A tryptophan, with its broad ring, marks this site on the helical domain of *Candida albicans* phosphatidylinositol 4-kinase PIK1a.

The target: MPVAPHELRDTIKSRDLGLFQCIDLLKQHNDNIGVHHQLVQKLYSYSYDELEFFIPQFIQLLVNFETDSMALEDFLLHYCNQFPHFSLIVFWYLQAFLFELRNEPKSYSFQTVRKFINKL

The starting 85-residue minibinder: NNEFMANFTDGNFDDLVQEFYDQLSAIKTPERKIMFVAKFMTKVIPIIVNVKSPEVRPRLIDFYKKMHAMGGEFHEELLEELRNQ

Predicted complex (target, then binder):
Amino acid sequence: MPVAPHELRDTIKSRDLGLFQCIDLLKQHNDNIGVHHQLVQKLYSYSYDELEFFIPQFIQLLVNFETDSMALEDFLLHYCNQFPHFSLIVFWYLQAFLFELRNEPKSYSFQTVRKFINKL
Amino acid sequence: NNEFMANFTDGNFDDLVQEFYDQLSAIKTPERKIMFVAKFMTKVIPIIVNVKSPEVRPRLIDFYKKMHAMGGEFHEELLEELRNQ
Repeated sequence: MPVAPHELRDTIKSRDLGLFQCIDLLKQHNDNIGVHHQLVQKLYSYSYDELEFFIPQFIQLLVNFETDSMALEDFLLHYCNQFPHFSLIVFWYLQAFLFELRNEPKSYSFQTVRKFINKL
Repeated sequence: NNEFMANFTDGNFDDLVQEFYDQLSAIKTPERKIMFVAKFMTKVIPIIVNVKSPEVRPRLIDFYKKMHAMGGEFHEELLEELRNQ
């Protein structure tokens, strides 16, 4: 059942929104740039220890969903620049994606991985 | 669907874990294992979000964290293979 737009906004702003739910909402609303930006902004409110367990999901969102938004990329770069261990885990997943996609160099996913690695 | 996930049982959890290991056992290369683990972790997220059982939810979360740790092990395996090439 769809909820009213203000109910979604209230959910996103709630202090009780867990990181699992935040990720699930990012997937559900990937095509809504306004909701996408609100949810990515919410990601900055979680602790590093919580965020670390979701790095694979952030990379999947970055690589698998074509977008004009820089919000998720900027979030990842922010944490990669501050936390060497975060950057290491991100790099490991990007390297796995690059290797898996090596025969599709013209794909969005391959190009996105390559470009993002260059910014690290 | 949301009804299935809300009523997720210990038996459903056991089946999910078995599915993970059965599918993982068929994968040969570390890069594919890493990709599979990441995909399976994503599959578990909506179940964690929707499950009503206070007993089953912690088991799902622990499983999610175990998959994360296994991903790290497969990354080390990939790095070793790359050094040997």

That tryptophan is Trp92, and the binder's third and fourth helices cover it along with the target's Phe20, Phe53 and Gln57. Each variant alters the best design so far, called the template. All structures and binding effects here are computed, not measured.

## Proline 46

Any binding penalty from p.Pro46Arg? Yes, a large predicted one. This third-helix proline only grazes target Asp24, whereas arginine forms a salt bridge with it and hydrogen-bonds to target Gln28. Binder Tyr64, however, loses its hydrogen bond to target Gln57. These contacts hardly explain so steep a fall, and the template stays.

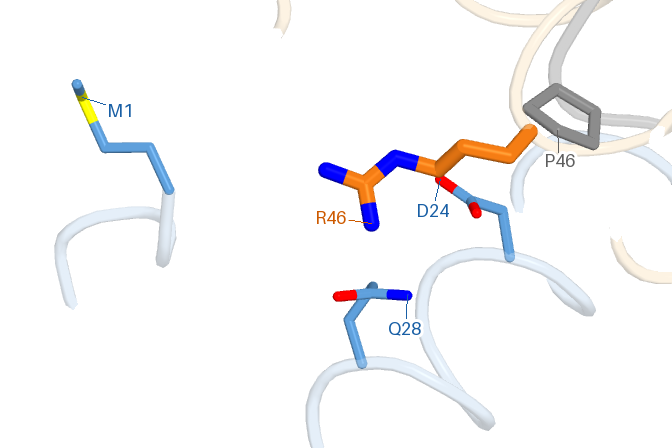
Binder p.Pro46Arg near target Asp24 and Gln28, with the old side chain gray, the new one orange and target residues blue. Only one of the repeated predictions is pictured each time, with dashes for its possible hydrogen bonds; the discussion ignores those that don't recur across predictions.

## Glutamate 31

Does p.Glu31Ala help or hurt? It helps predicted binding greatly. The third-helix glutamate rests on target Phe99 but holds a negative charge near target Glu100. Alanine nestles against Ala96 and Glu100, and the backbone of binder Arg32 gains a hydrogen bond to Glu100. Relief of repulsion is the likely reason. This becomes the template.

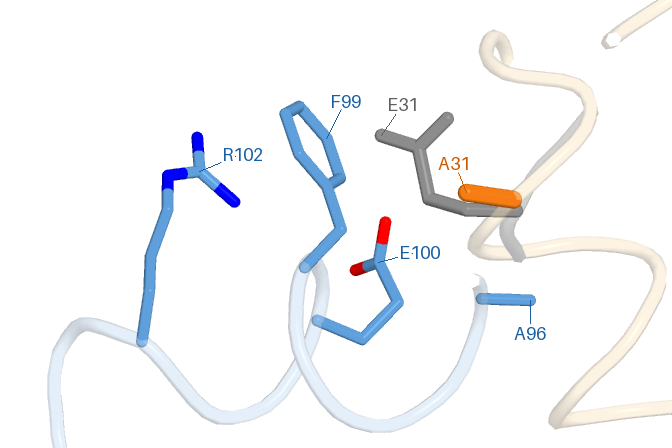
Binder p.Glu31Ala among target Ala96, Phe99 and Glu100.

## Along the fourth helix

Would we regret ordering p.Lys65Phe with p.Leu78Glu? Probably; predicted binding gets far worse. Phenylalanine meets target Phe53 more fully than lysine does, but binder Tyr64 loses that ring. Glutamate, like leucine, just brushes target Ala96, and its charge may suit that nonpolar patch poorly. Neither mutation can be blamed alone.

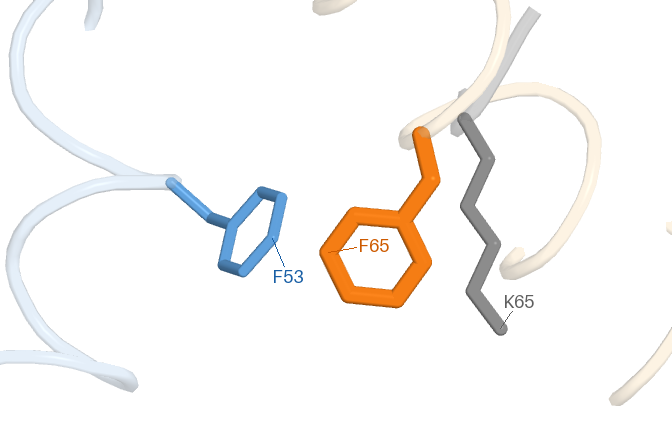
Binder p.Lys65Phe beside target Phe53.

## Neighbors 45 and 46

Is there a cost to p.Ile45Phe with p.Pro46Lys? Yes, a heavy predicted one. In the template, Ile45 fits among target Phe20, Ile23, Asp24 and Gln57, while Pro46 skims Asp24 and Lys27. The variant cannot be placed reliably, so crowding by the ring is only a guess.

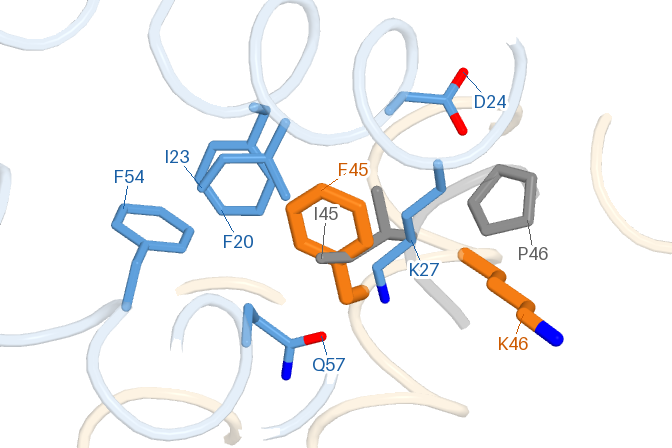
Binder p.Ile45Phe and p.Pro46Lys with target Phe20, Asp24 and Lys27.

## Alanine 31

Does p.Ala31Leu help or hurt? It hurts modelled binding. Leucine keeps target Ala96 but trades Glu100 for Phe99, and binder Arg32 loses its salt bridge and hydrogen bond to Glu100. Being uncharged seems insufficient here; size probably matters too.

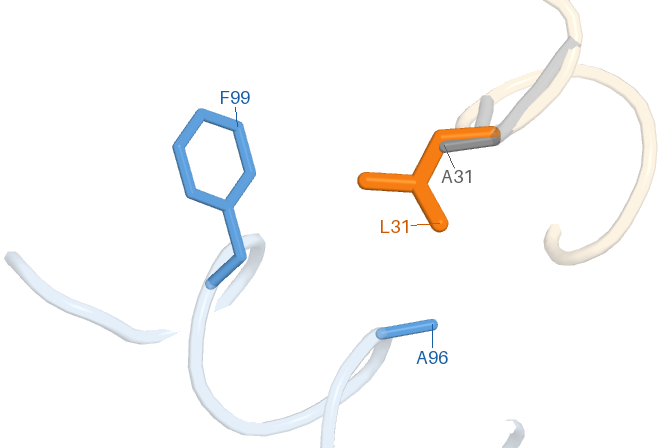
Binder p.Ala31Leu by target Ala96 and Phe99, with the old binder overlaid on the new pose.

## Positions 35, 64 and 79

Would we regret p.Met35Leu, p.Tyr64Phe and p.Leu79Met together? Not really; predicted binding is about unchanged. Leu35 keeps target Phe97 and Glu100 and adds Ala96, while Met79 still meets target Trp92. Phe64 retains its aromatic partners but lacks the hydroxyl that bonds to target Gln57. The template stands.

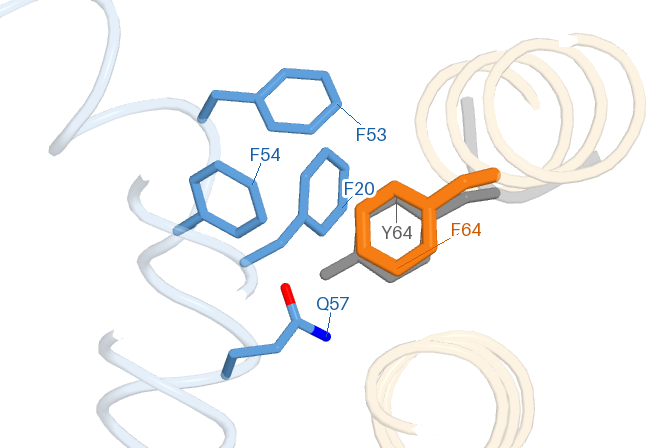
Binder p.Tyr64Phe among target Phe20, Phe53, Phe54 and Gln57.

## The amino terminus

Any penalty from p.Asn1Met? None is predicted, and no bonus either. Neither side chain at this loop position touches the target steadily, so the contact shifts seen elsewhere may just be variation between models.

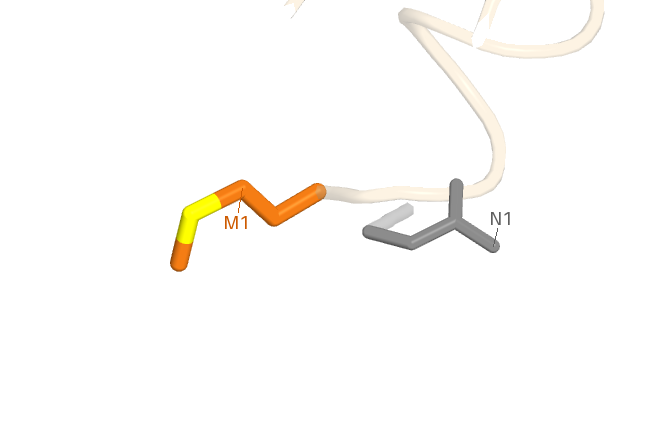
Binder p.Asn1Met, with the old binder overlaid on the new pose and no target residue close enough to draw.

## Leucine at 45

Does p.Ile45Leu help or hurt? It hurts badly in this prediction. Leucine merely moves a branch of the side chain lying against target Phe20 and Ile23, yet no trustworthy bound arrangement emerges. Without one, contacts cannot tell us why.

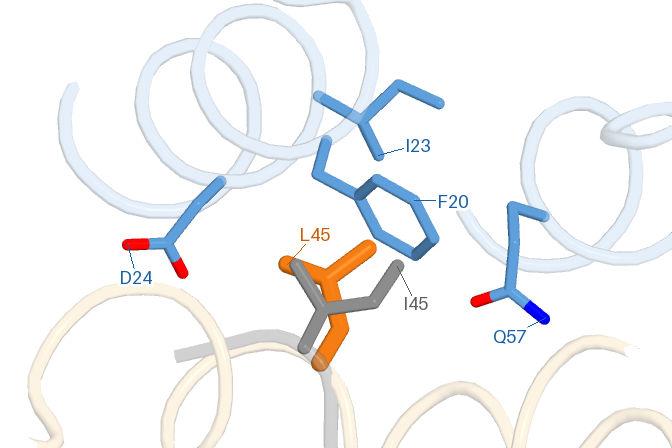
Binder p.Ile45Leu with target Phe20, Ile23, Asp24 and Gln57.

## Serine at 45

Is p.Ile45Ser an order we would regret? Probably; computed binding is far worse, again with no dependable placement. Small, polar serine presumably cannot cover target Phe20 and Ile23 as isoleucine does.

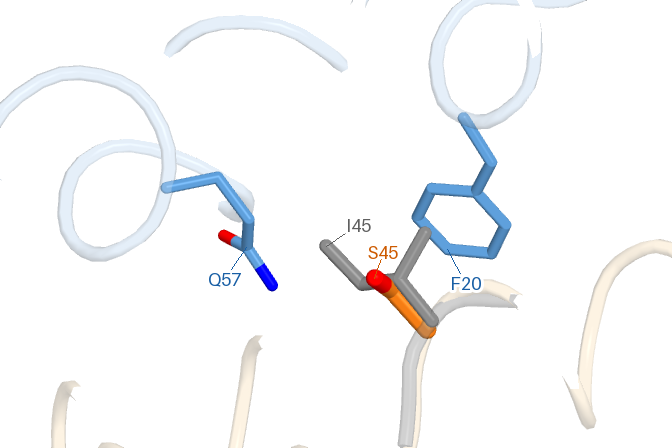
Binder p.Ile45Ser by target Phe20 and Gln57, with the old binder overlaid on the new pose.

## Leucines 78 and 79

Any binding penalty from p.Leu78Phe with p.Leu79Lys? None; the prediction is a bonus. Where Leu78 scarcely reaches target Ala96, phenylalanine spreads across Trp92, Gln95, Ala96 and Phe99. Lysine preserves position 79's contact with Trp92. The wider nonpolar coverage is a plausible cause, though neither mutation is tested alone. Both enter the template.

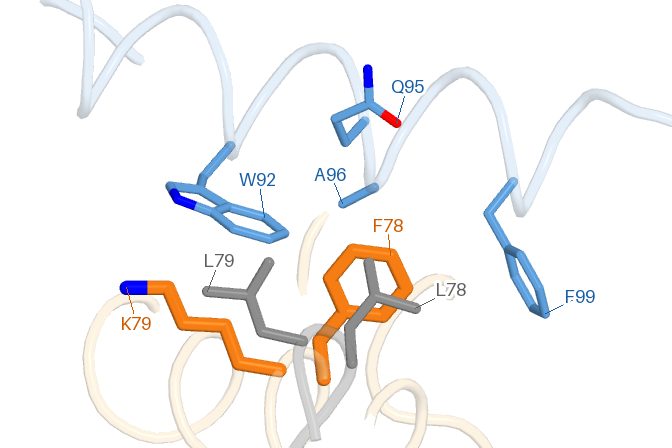
Binder p.Leu78Phe and p.Leu79Lys with target Trp92, Gln95, Ala96 and Phe99.

## Along the third helix

Do p.Ala38Phe, p.Pro46Gln and p.Asn50Trp help or hurt? Neither, by prediction. Phe38 keeps alanine's backbone hydrogen bond to target Gln57 and reaches Pro56, Ile59, Tyr93 and Phe97. Gln46 bonds to target Lys27, while Trp50, like asparagine, hardly engages. More contact need not mean a better design, and none is kept.

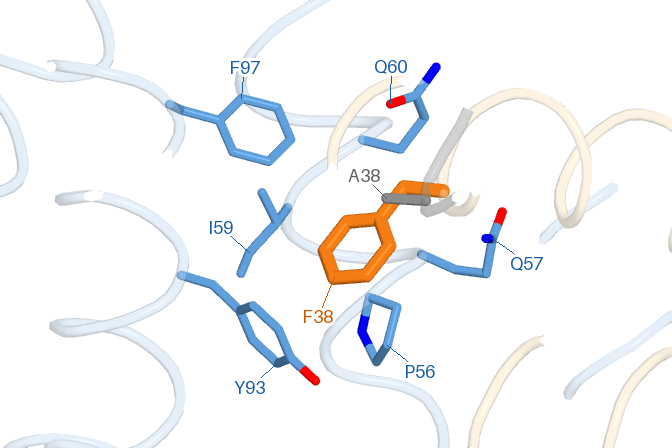
Binder p.Ala38Phe among target Pro56, Ile59, Tyr93 and Phe97.

## Positions 64 and 79

Would we be sorry to order p.Tyr64Met with p.Lys79Gln? Probably; expected binding weakens. Tyrosine touches target Phe20, Phe53 and Phe54 and bonds to Gln57, while methionine keeps only Phe53. Gln79 exchanges contact with target Trp92 for a hydrogen bond to Gln95. Either retreat from aromatic surface could be responsible.

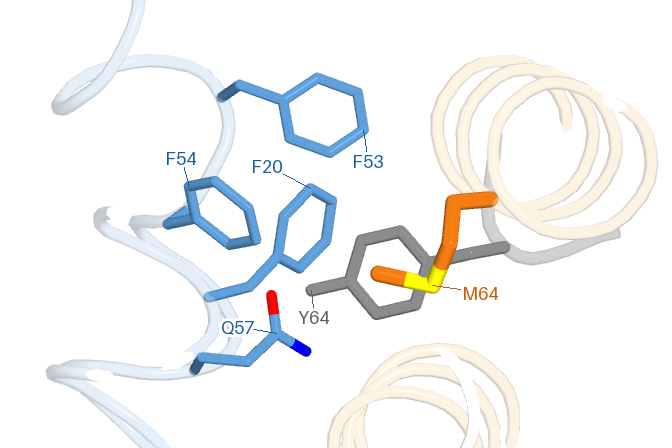
Binder p.Tyr64Met with target Phe20, Phe53, Phe54 and Gln57.

## Positions 45 and 50

Any cost to p.Ile45Leu alongside p.Asn50Arg? None is computed, and no gain either. Leucine now holds isoleucine's contacts, and arginine turns a glancing touch on target Asp24 into a salt bridge. Arginine may compensate, but the template has also changed since leucine was tried alone. The pair is not carried forward.

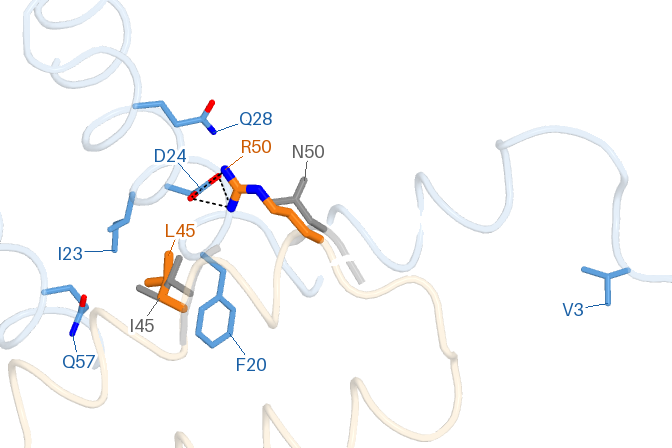
Binder p.Ile45Leu and p.Asn50Arg near target Phe20, Ile23 and Asp24.

## Positions 31, 34 and 64

Do p.Ala31Ser, p.Ile34Val and p.Tyr64Phe help or hurt? They hurt predicted binding. Serine sits more loosely than alanine on target Ala96 and Phe99, the shorter valine still meets target Tyr93 and Ala96, and phenylalanine gives up the bond to target Gln57. Since Phe64 is tolerated in an earlier combination, suspicion leans toward the other two, without proof.

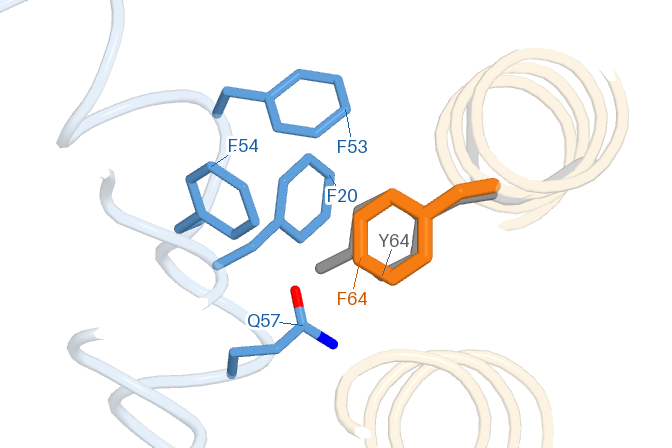
Binder p.Tyr64Phe facing target Phe20, Phe53, Phe54 and Gln57.

## Positions 35 and 39

Would we regret p.Met35Leu with p.Lys39Glu? Not really; modelled binding holds level, and the template stays. Leucine keeps target Phe97 and Glu100 while swapping Leu101 for Ala96. Binder position 39 remains at the fringe, near target Gln60.

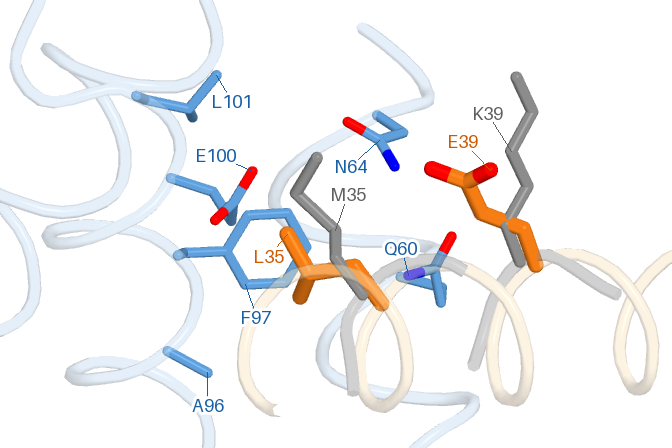
Binder p.Met35Leu and p.Lys39Glu with target Gln60, Ala96, Phe97 and Glu100.

## Lysine 39

Any penalty from p.Lys39Glu alone? No predicted penalty, and no bonus. Both side chains only skirt the uncharged target Gln60, which probably explains why reversing the charge matters so little. Lysine stays.

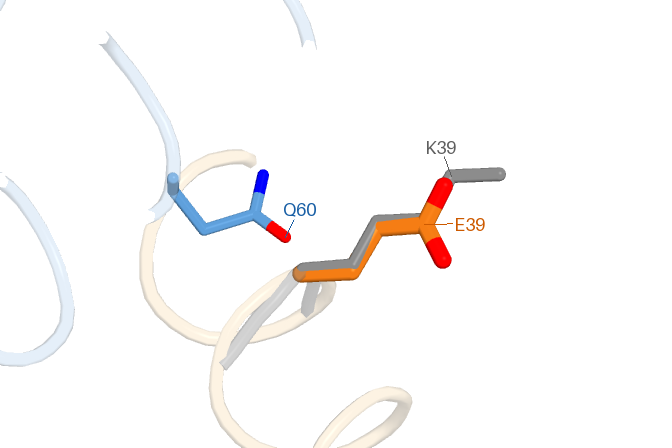
Binder p.Lys39Glu beside target Gln60.

## Positions 50, 75 and 82

Do p.Asn50Arg, p.His75Met and p.Leu82Met help or hurt? They help predicted binding slightly. Arg50 again forms a salt bridge with target Asp24. On the fourth helix, Met75 takes over histidine's contacts with target Trp92 and Tyr93, and Met82 lies against Trp92 and Phe99 where leucine only grazes Trp92. The credit cannot be divided, and all three join the template.

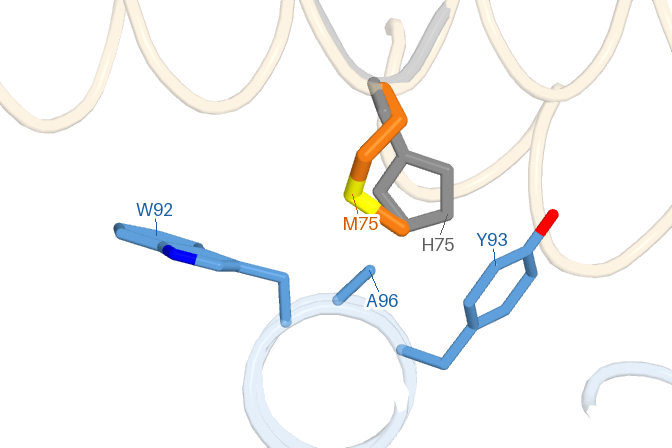
Binder p.His75Met by target Trp92, Tyr93 and Ala96.

## What does this target want?

The best design carries p.Glu31Ala, p.Asn50Arg, p.His75Met, p.Leu78Phe, p.Leu79Lys and p.Leu82Met. It is predicted to bind far better than the start, with a confidently modelled interface.

Its sequence: NNEFMANFTDGNFDDLVQEFYDQLSAIKTPARKIMFVAKFMTKVIPIIVRVKSPEVRPRLIDFYKKMHAMGGEFMEEFKEEMRNQ

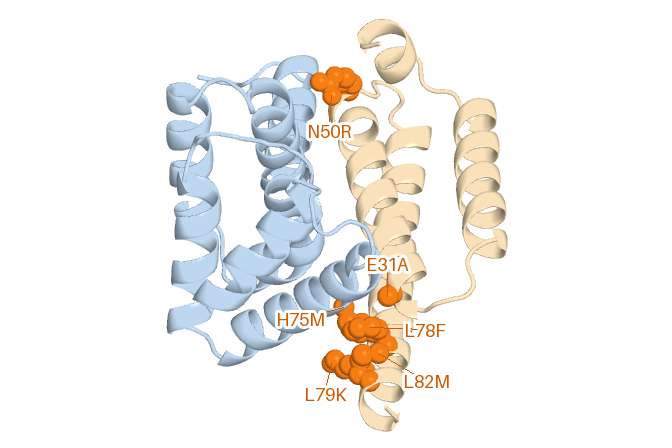
The final complex, with the target pale blue, the binder pale orange and side chains that differ from the start as orange spheres.

The predictions favor nonpolar cover over two aromatic patches. Around target Phe20, they favor keeping binder Ile45, flanked by Ile48 and Val49, and an aromatic ring at 64 that also meets target Phe53 and Phe54. Around target Trp92 and Phe99, they favor combinations containing binder Phe78 and, more modestly, Met75 and Met82. Near target Glu100, small, uncharged alanine does best at binder position 31.

Polar contacts complete the modelled interface: binder Thr42, Tyr64 and the Ala38 backbone bond to target Gln57, while binder Arg32 and Arg50 pair with target Glu100 and Asp24. Binder positions 1, 35 and 39 tolerate the changes tried.

The predictions argue against acid or bulk at 31, serine at 45 and arginine at 46, and they accept leucine at 45 in only one setting. With less certainty, since these come paired with other mutations, they also discourage phenylalanine at 45 or 65, glutamate at 78 and losing the ring at 64.